Substitutions in a minibinder against UPF0235 protein DDZ68_16025

The target is UPF0235 protein DDZ68_16025 from Parvularcula sp.: MSENVILHVRVSPRARGECVGGASTDANGQQRLTVRVSAPAQDGKANKALCSAVATALGLPKSAVAVTAGEKSRLKTLTIKTPDARGARARIEDLMKVTS

The starting minibinder is: SRKGKYALLNDPEFAQEVLDYLNKNYGDDPNMKQVRKRFKEILAMAKKAKNLGRDIYRLARKNEDARESVEDAIEAVAEKRAKKAKR

Co-folded model of the target and the binder:
């Protein structure tokens, strides 16, 4: 059975290279996975690229990842549908530990 | 240059298009509050945008998320205008 995993991210649109990894803490103390996408913010392009990049990083189909909050912000919440929530959370923790 | 592209904001019509983009794509971003406020103040004063580029550049330097979002907006508006010129 699939389960929903919540992931808080900080998105950098128009980045020179795409990357999923690293963490930062926002002003409210929320830890966020850093995601860099080359697409601009407009017309949902960065959101589409974000979902694709996160899905690839977790080994999931693109349809498994959706933006569910923060549509008009760099600070977004993703909902991830997966049959292996423990594996996805462990992978996310590993991605957050990536350093530059 | 990064600073140089901010000079485009001294054109009030360009600056208004950038503000529209920021409201549409970053309207709920807490790191953009001061930048959007300054745009609104200057544009509301009707053509006293001579220094808007400098002012926004100075604000954007203080916050990397704000800088990246402003530059995304400037580039998007510049690209849109270049496409109109080409037809």
């Amino acid at each position: 059975m699939s389960e929903n995993v919540i992931l808080h991210v900080r998105v950098s649109p128009r980045a020179r290279g795409e990357c999923v990894g690293g963490a930062s803490t926002d002003a409210n103390g929320q830890q966020r996975l850093t995601v860099r996408v080359s697409a601009p913010a407009q017309d949902g392009k960065a959101n589409k690229a974000l979902c694709s990049a996160v899905a690839t990083a977790l080994g999931l189909p693109k349809s498994a990842v959706a933006v569910t909050a923060g549509e008009k912000s760099r600070l977004k919440t993703l909902t991830i549908k997966t049959p292996d929530a423990r594996g996805a959370r462990a992978r996310i923790e590993d991605l957050m530990k990536v350093t530059s | 240059s990064r600073k140089g592209k901010y000079a485009l904001l001294n054109d009030p019509e360009f600056a208004q298009e950038v503000l529209d983009y920021l409201n549409k794509n970053y309207g709920d971003d807490p790191n953009m509050k001061q930048v959007r406020k300054r745009f609104k103040e200057i544009l509301a004063m009707a053509k006293k945008a001579k220094n808007l580029g400098r002012d926004i550049y100075r604000l954007a330097r203080k916050n990397e998320d704000a800088r990246e979002s402003v530059e995304d907006a400037i580039e998007a508006v510049a690209e849109k205008r270049a496409k109109k010129a080409k037809r």

Every structure and binding outcome described here is computed rather than measured.

According to the prediction, the D72Y mutant binds the target worse than the starting design, which serves as the template. Binder Asp72, in helix 5, lies against target Arg14, forms a salt bridge and a backbone hydrogen bond with it, and also bonds to the backbone of target Ala41. Tyrosine replaces the compact carboxylate with a large neutral ring that cannot form the ion pair. No reliable binding pose emerges, and Asp72 stays.

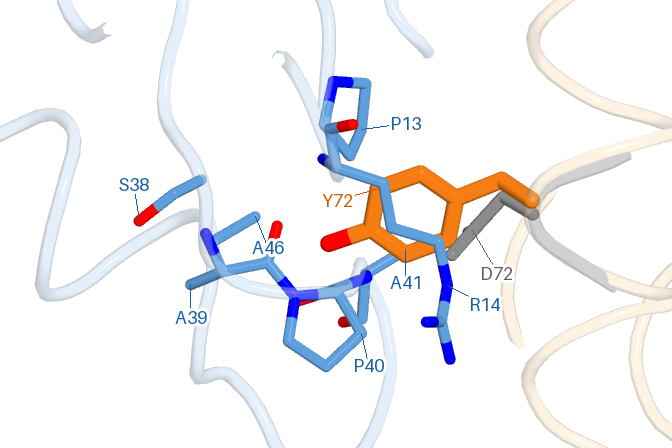
D72Y laid onto the template's pose near target Arg14, Pro40 and Ala41, with the old side chain gray, the new one orange and target residues blue. Here and below, any dashes link polar atoms that lie close in one sampled model; the description keeps to bonds found in a majority of the models.

The D29E mutant, modelled in complex with the target, is seemingly a weaker binder. Asp29, in a binder loop, pairs backbone to backbone with target Lys72, rests against Ser73 and hydrogen-bonds to the backbone of Arg74. Glutamate keeps the charge, yet the mutant cannot be placed with confidence and is dropped. The extra methylene probably carries the carboxylate past its backbone partner.

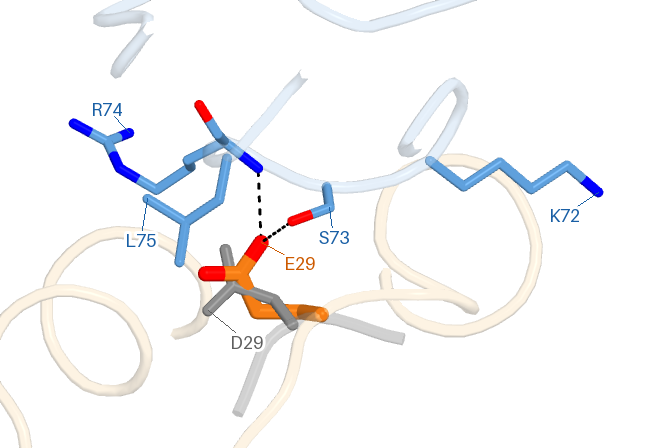
D29E beside target Lys72, Ser73, Arg74 and Leu75.

What is modelled next is D72N, and it appears to impair binding. Asparagine is nearly the size of the binder's aspartate and can still form hydrogen bonds, but it offers target Arg14 no countercharge. The pose becomes uncertain, suggesting that shape alone is insufficient here. The template is unchanged.

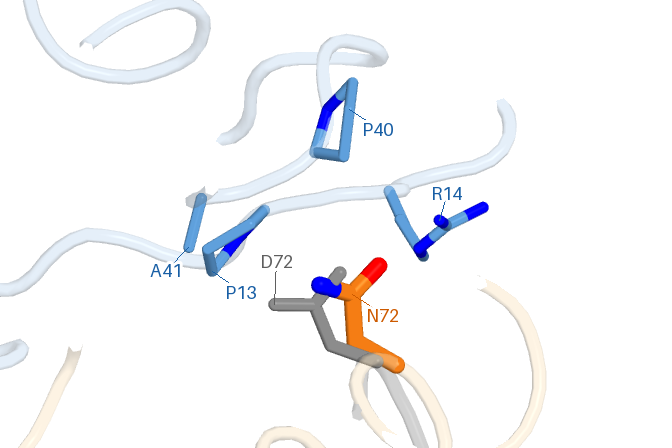
D72N laid onto the template's pose, with target Pro13, Arg14, Pro40 and Ala41.

The prediction has the E75A mutant binding about as well as the template. Binder Glu75, roughly a helical turn beyond Asp72, also touches target Arg14 and forms a salt bridge to it. Alanine keeps the contact without the bridge, which may be dispensable because binder Asp72 and Glu79 already pair with that arginine. The substitution is not adopted.

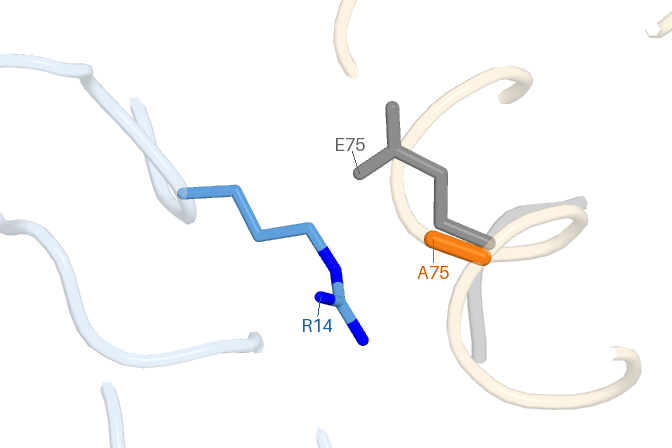
E75A beside target Arg14.

Modelled with the target, the D65Y mutant seems to bind more weakly. Binder Asp65, earlier in helix 5, sits against target Arg10 and Arg74 and forms salt bridges with both. With tyrosine there is no dependable pose, plausibly because a bulky neutral ring cannot balance the neighbouring positive charges. Asp65 is retained.

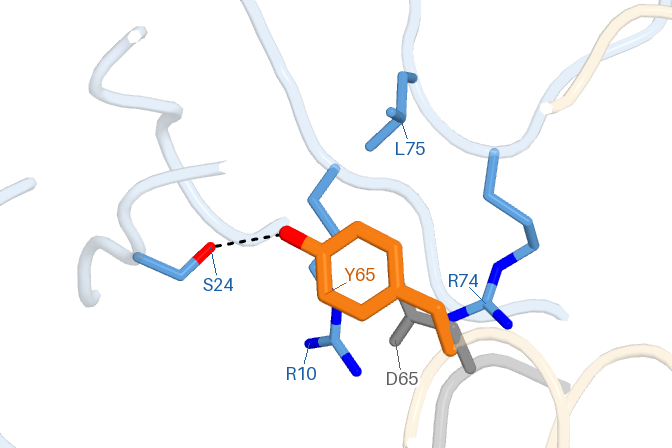
D65Y with target Arg10, Ser24, Arg74 and Leu75.

The substitution modelled here is Y21F, and it appears to weaken binding. Binder Tyr21, in helix 2, leans on target Gln42 and hydrogen-bonds to its backbone. Phenylalanine lacks only the hydroxyl, yet the complex is no longer confidently predicted. That group probably helps fix the ring in place, and the template keeps it.

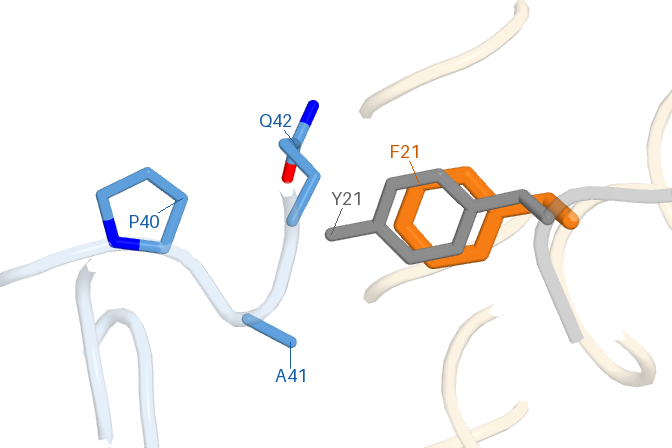
Y21F with target Pro40, Ala41 and Gln42.

According to the prediction, the A76N mutant binds much like the template. Binder Ala76, in helix 5, only grazes target Arg14 and Gln42, whereas asparagine reaches Gln42 with a hydrogen bond. An exposed bond of this kind may do little more than replace bonds to water. Alanine remains.

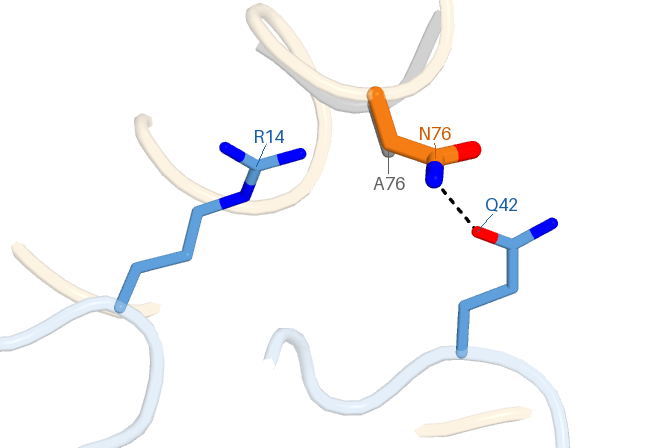
A76N near target Arg14 and Gln42.

The E75L mutant, modelled in the complex, is seemingly a stronger binder. Like alanine, leucine at binder position 75 gives up the salt bridge while staying in contact with target Arg14. The backbone hydrogen bond from binder Asp72 to Arg14 also disappears. Since removing the charge with alanine brings no gain, the benefit probably comes from the larger nonpolar side chain, which could cover more of the arginine's aliphatic stem. This mutant becomes the template.

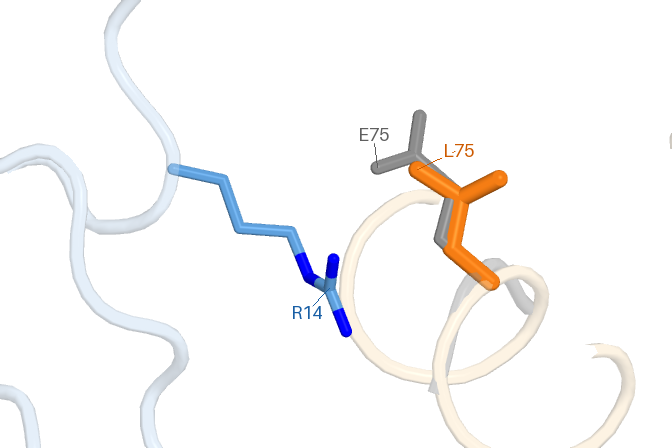
E75L beside target Arg14.

What is modelled in this case is D29S, and it appears to impair binding severely. In the current template, binder Asp29 hydrogen-bonds to target Ser73 in addition to its earlier contacts with Lys72, Ser73 and Arg74. Serine is shorter and neutral, and yields no trustworthy pose. Taken with the glutamate result, this suggests that the site needs a carboxylate at aspartate's reach. Asp29 stays.

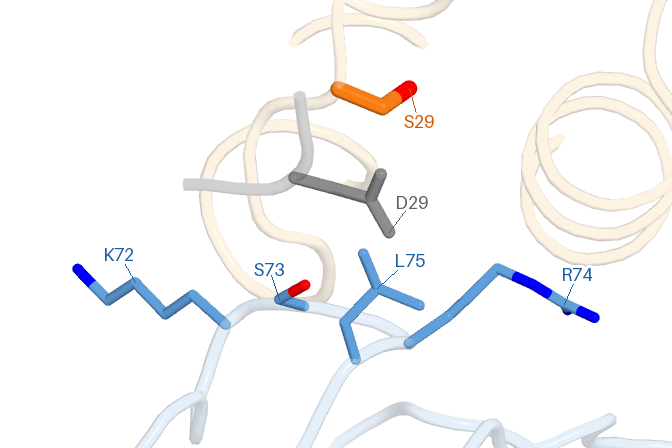
D29S laid onto the template's pose, with target Lys72, Ser73, Arg74 and Leu75.

The Y21L mutant is predicted to bind far worse than the template. Leucine has neither the flat ring that binder Tyr21 lays against target Gln42 nor the hydroxyl that bonds to its backbone, and the binder's placement is unresolved. As with phenylalanine, hydrophobic bulk seems an inadequate replacement, so tyrosine is kept.

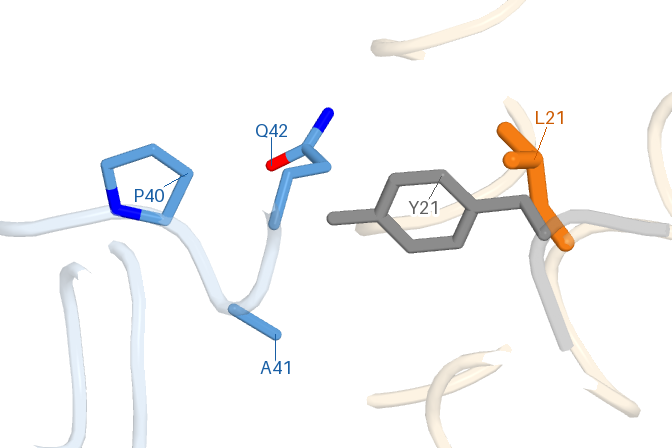
Y21L with target Pro40, Ala41 and Gln42.

In the modelled complex, the D28P mutant seems no different as a binder. Asp28 of the binder loop touches target Lys72 and shares a backbone hydrogen bond with it, while proline lies against Lys72 and Ser73 without that bond. Binder Tyr26 gains a backbone bond to Lys72 and contact with target Pro13, and binder Tyr21 gains a bond to the backbone of target Ala41. Meanwhile binder Lys24 loses its salt bridge to target Asp43, binder Asp29 its backbone bond to Lys72, and binder Pro30 its contact with target Leu75. The gains and losses apparently cancel, and the substitution is not carried forward.

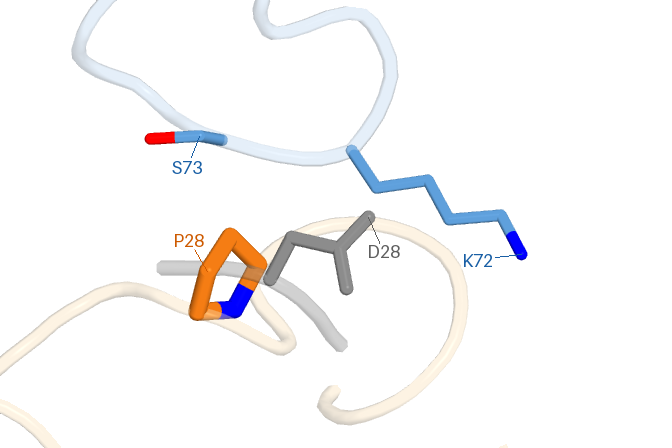
D28P beside target Lys72 and Ser73.

The next substitution modelled is M45N, and it appears to enhance binding greatly. Position 45 lies in a binder loop, where neither methionine nor asparagine makes lasting contact with the target. Elsewhere, binder Tyr21 gains a hydrogen bond to the backbone of target Ala41, and binder Asp72 recovers its backbone bond to target Arg14. Binder Asp65 no longer packs against target Arg10, although their salt bridge persists. These small shifts do not readily explain so large an effect; asparagine may act indirectly through the shape of its loop. The mutant, which also carries E75L, becomes the template.

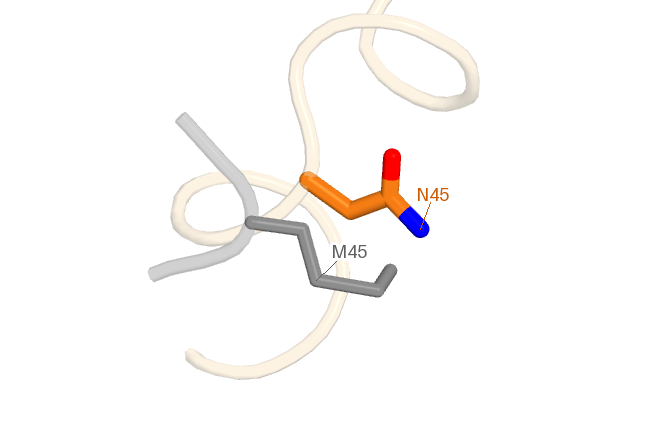
M45N, with no target residue near enough to be drawn.

According to the prediction, D29S on this new template binds far worse than the template itself. The network linking binder Asp29 to target Lys72, Ser73 and Arg74 again gives way to an uncertain pose. Whatever Asn45 contributes, it does not seem to compensate for this aspartate, which is retained.

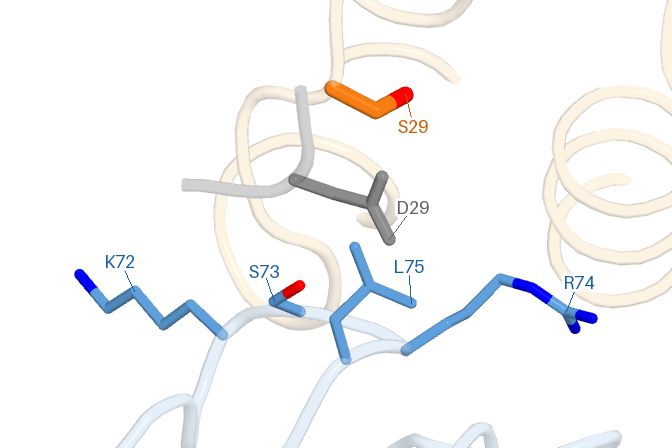
D29S laid onto the pose of the Asn45 template, with target Lys72, Ser73, Arg74 and Leu75.

The G27P mutant, modelled with the target, is seemingly a much weaker binder. Gly27 of the binder loop shares a backbone hydrogen bond with target Lys72, which proline merely touches. Binder Asp28 stops packing against Lys72, binder Asp29 loses its backbone bond there, and binder Tyr21 loses its bond to target Ala41. New contacts from binder Asn25 to target Gln42 and binder Asp29 to target Arg74, plus a salt bridge from binder Glu68 to target Arg10, do not make up the difference. Proline has no amide hydrogen and little backbone freedom, so it probably distorts the loop's pairing. Glycine stays.

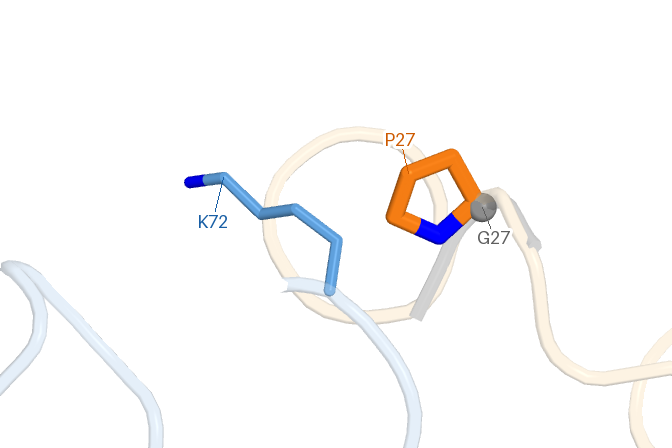
G27P beside target Lys72.

What is modelled here is K40E, and it appears to leave binding essentially unaffected. Neither lysine nor glutamate at this position in binder helix 3 engages the target consistently. Negative charge seems to offer little when placed away from the target's arginines, and the template is unchanged.

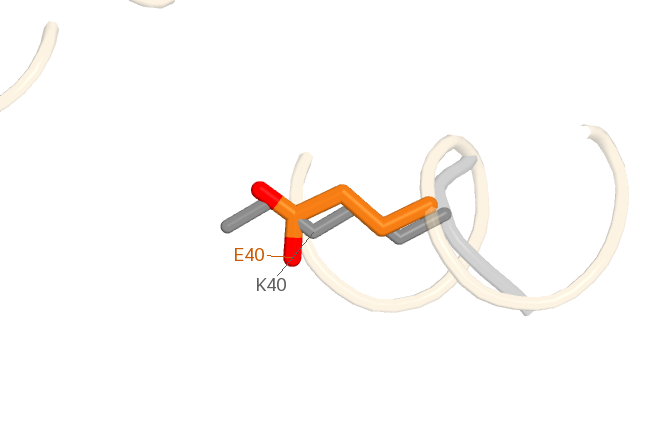
K40E, with no target residue close enough to show.

The prediction puts the N51S mutant about level with the template in binding. One small polar residue replaces another in a binder loop, and neither has a persistent partner on the target, which presumably explains the indifference. The substitution is not kept.

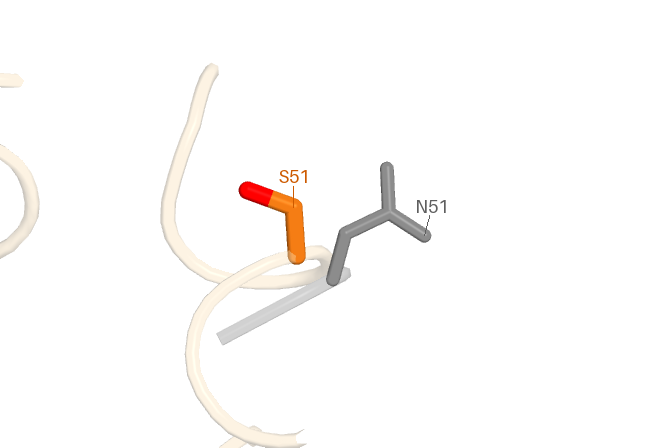
N51S, with no target residue within drawing range.

The D72V mutant, modelled in complex with the target, seems to bind far more weakly. Valine's side chain can supply neither the salt bridge from binder Asp72 to target Arg14 nor the hydrogen bond to the backbone of target Ala41, and its branched shape suits helices poorly. No convincing pose is found, and Asp72 stays. Tyrosine, asparagine and valine all lack the carboxylate, making its loss the likeliest common cause.

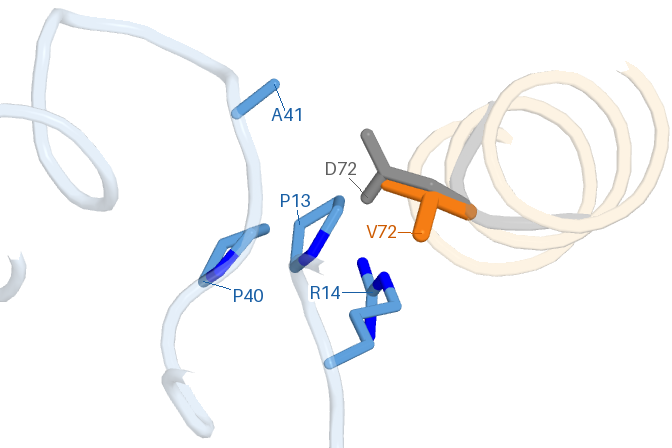
D72V laid onto the template's pose, with target Pro13, Arg14, Pro40 and Ala41.

The best design overall is E75L/M45N, predicted to bind far better than the starting minibinder and with a confidently modelled interface: SRKGKYALLNDPEFAQEVLDYLNKNYGDDPNMKQVRKRFKEILANAKKAKNLGRDIYRLARKNEDARESVEDAILAVAEKRAKKAKR

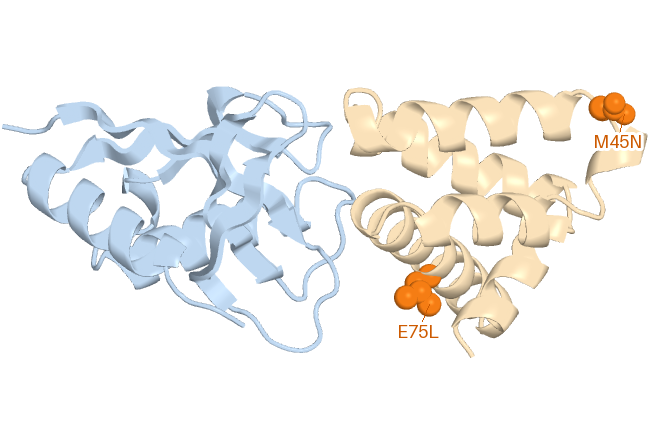
The whole final complex, with the target pale blue, the binder pale orange and the side chains changed by E75L/M45N as orange spheres.

The predictions favor a binder that presents an acidic helix to the target's arginines. Binder Asp72 pairs with target Arg14, and binder Asp65 with target Arg10 and Arg74, and every replacement tried for either lowers predicted binding. Binder Glu68 and Glu79 add salt bridges to Arg74 and Arg14 respectively, though neither is tested by substitution. Not every neighbour of an arginine needs a charge, however, since at binder position 75 leucine is preferred to both glutamate and alanine.

The predictions also favor a binder loop that pairs with the backbone of target Lys72, with glycine at position 27 and aspartate at 29, while position 28 tolerates proline. Binder position 21 calls for tyrosine, whose ring meets target Gln42 and whose hydroxyl reaches the backbone of Ala41 and Gln42. Away from the interface, asparagine is strongly preferred to methionine at binder position 45, for reasons the contacts leave open. The binder changes to avoid are neutral replacements for Asp72, tyrosine at 65, a longer or shorter side chain at 29, proline at 27 and loss of the hydroxyl at 21.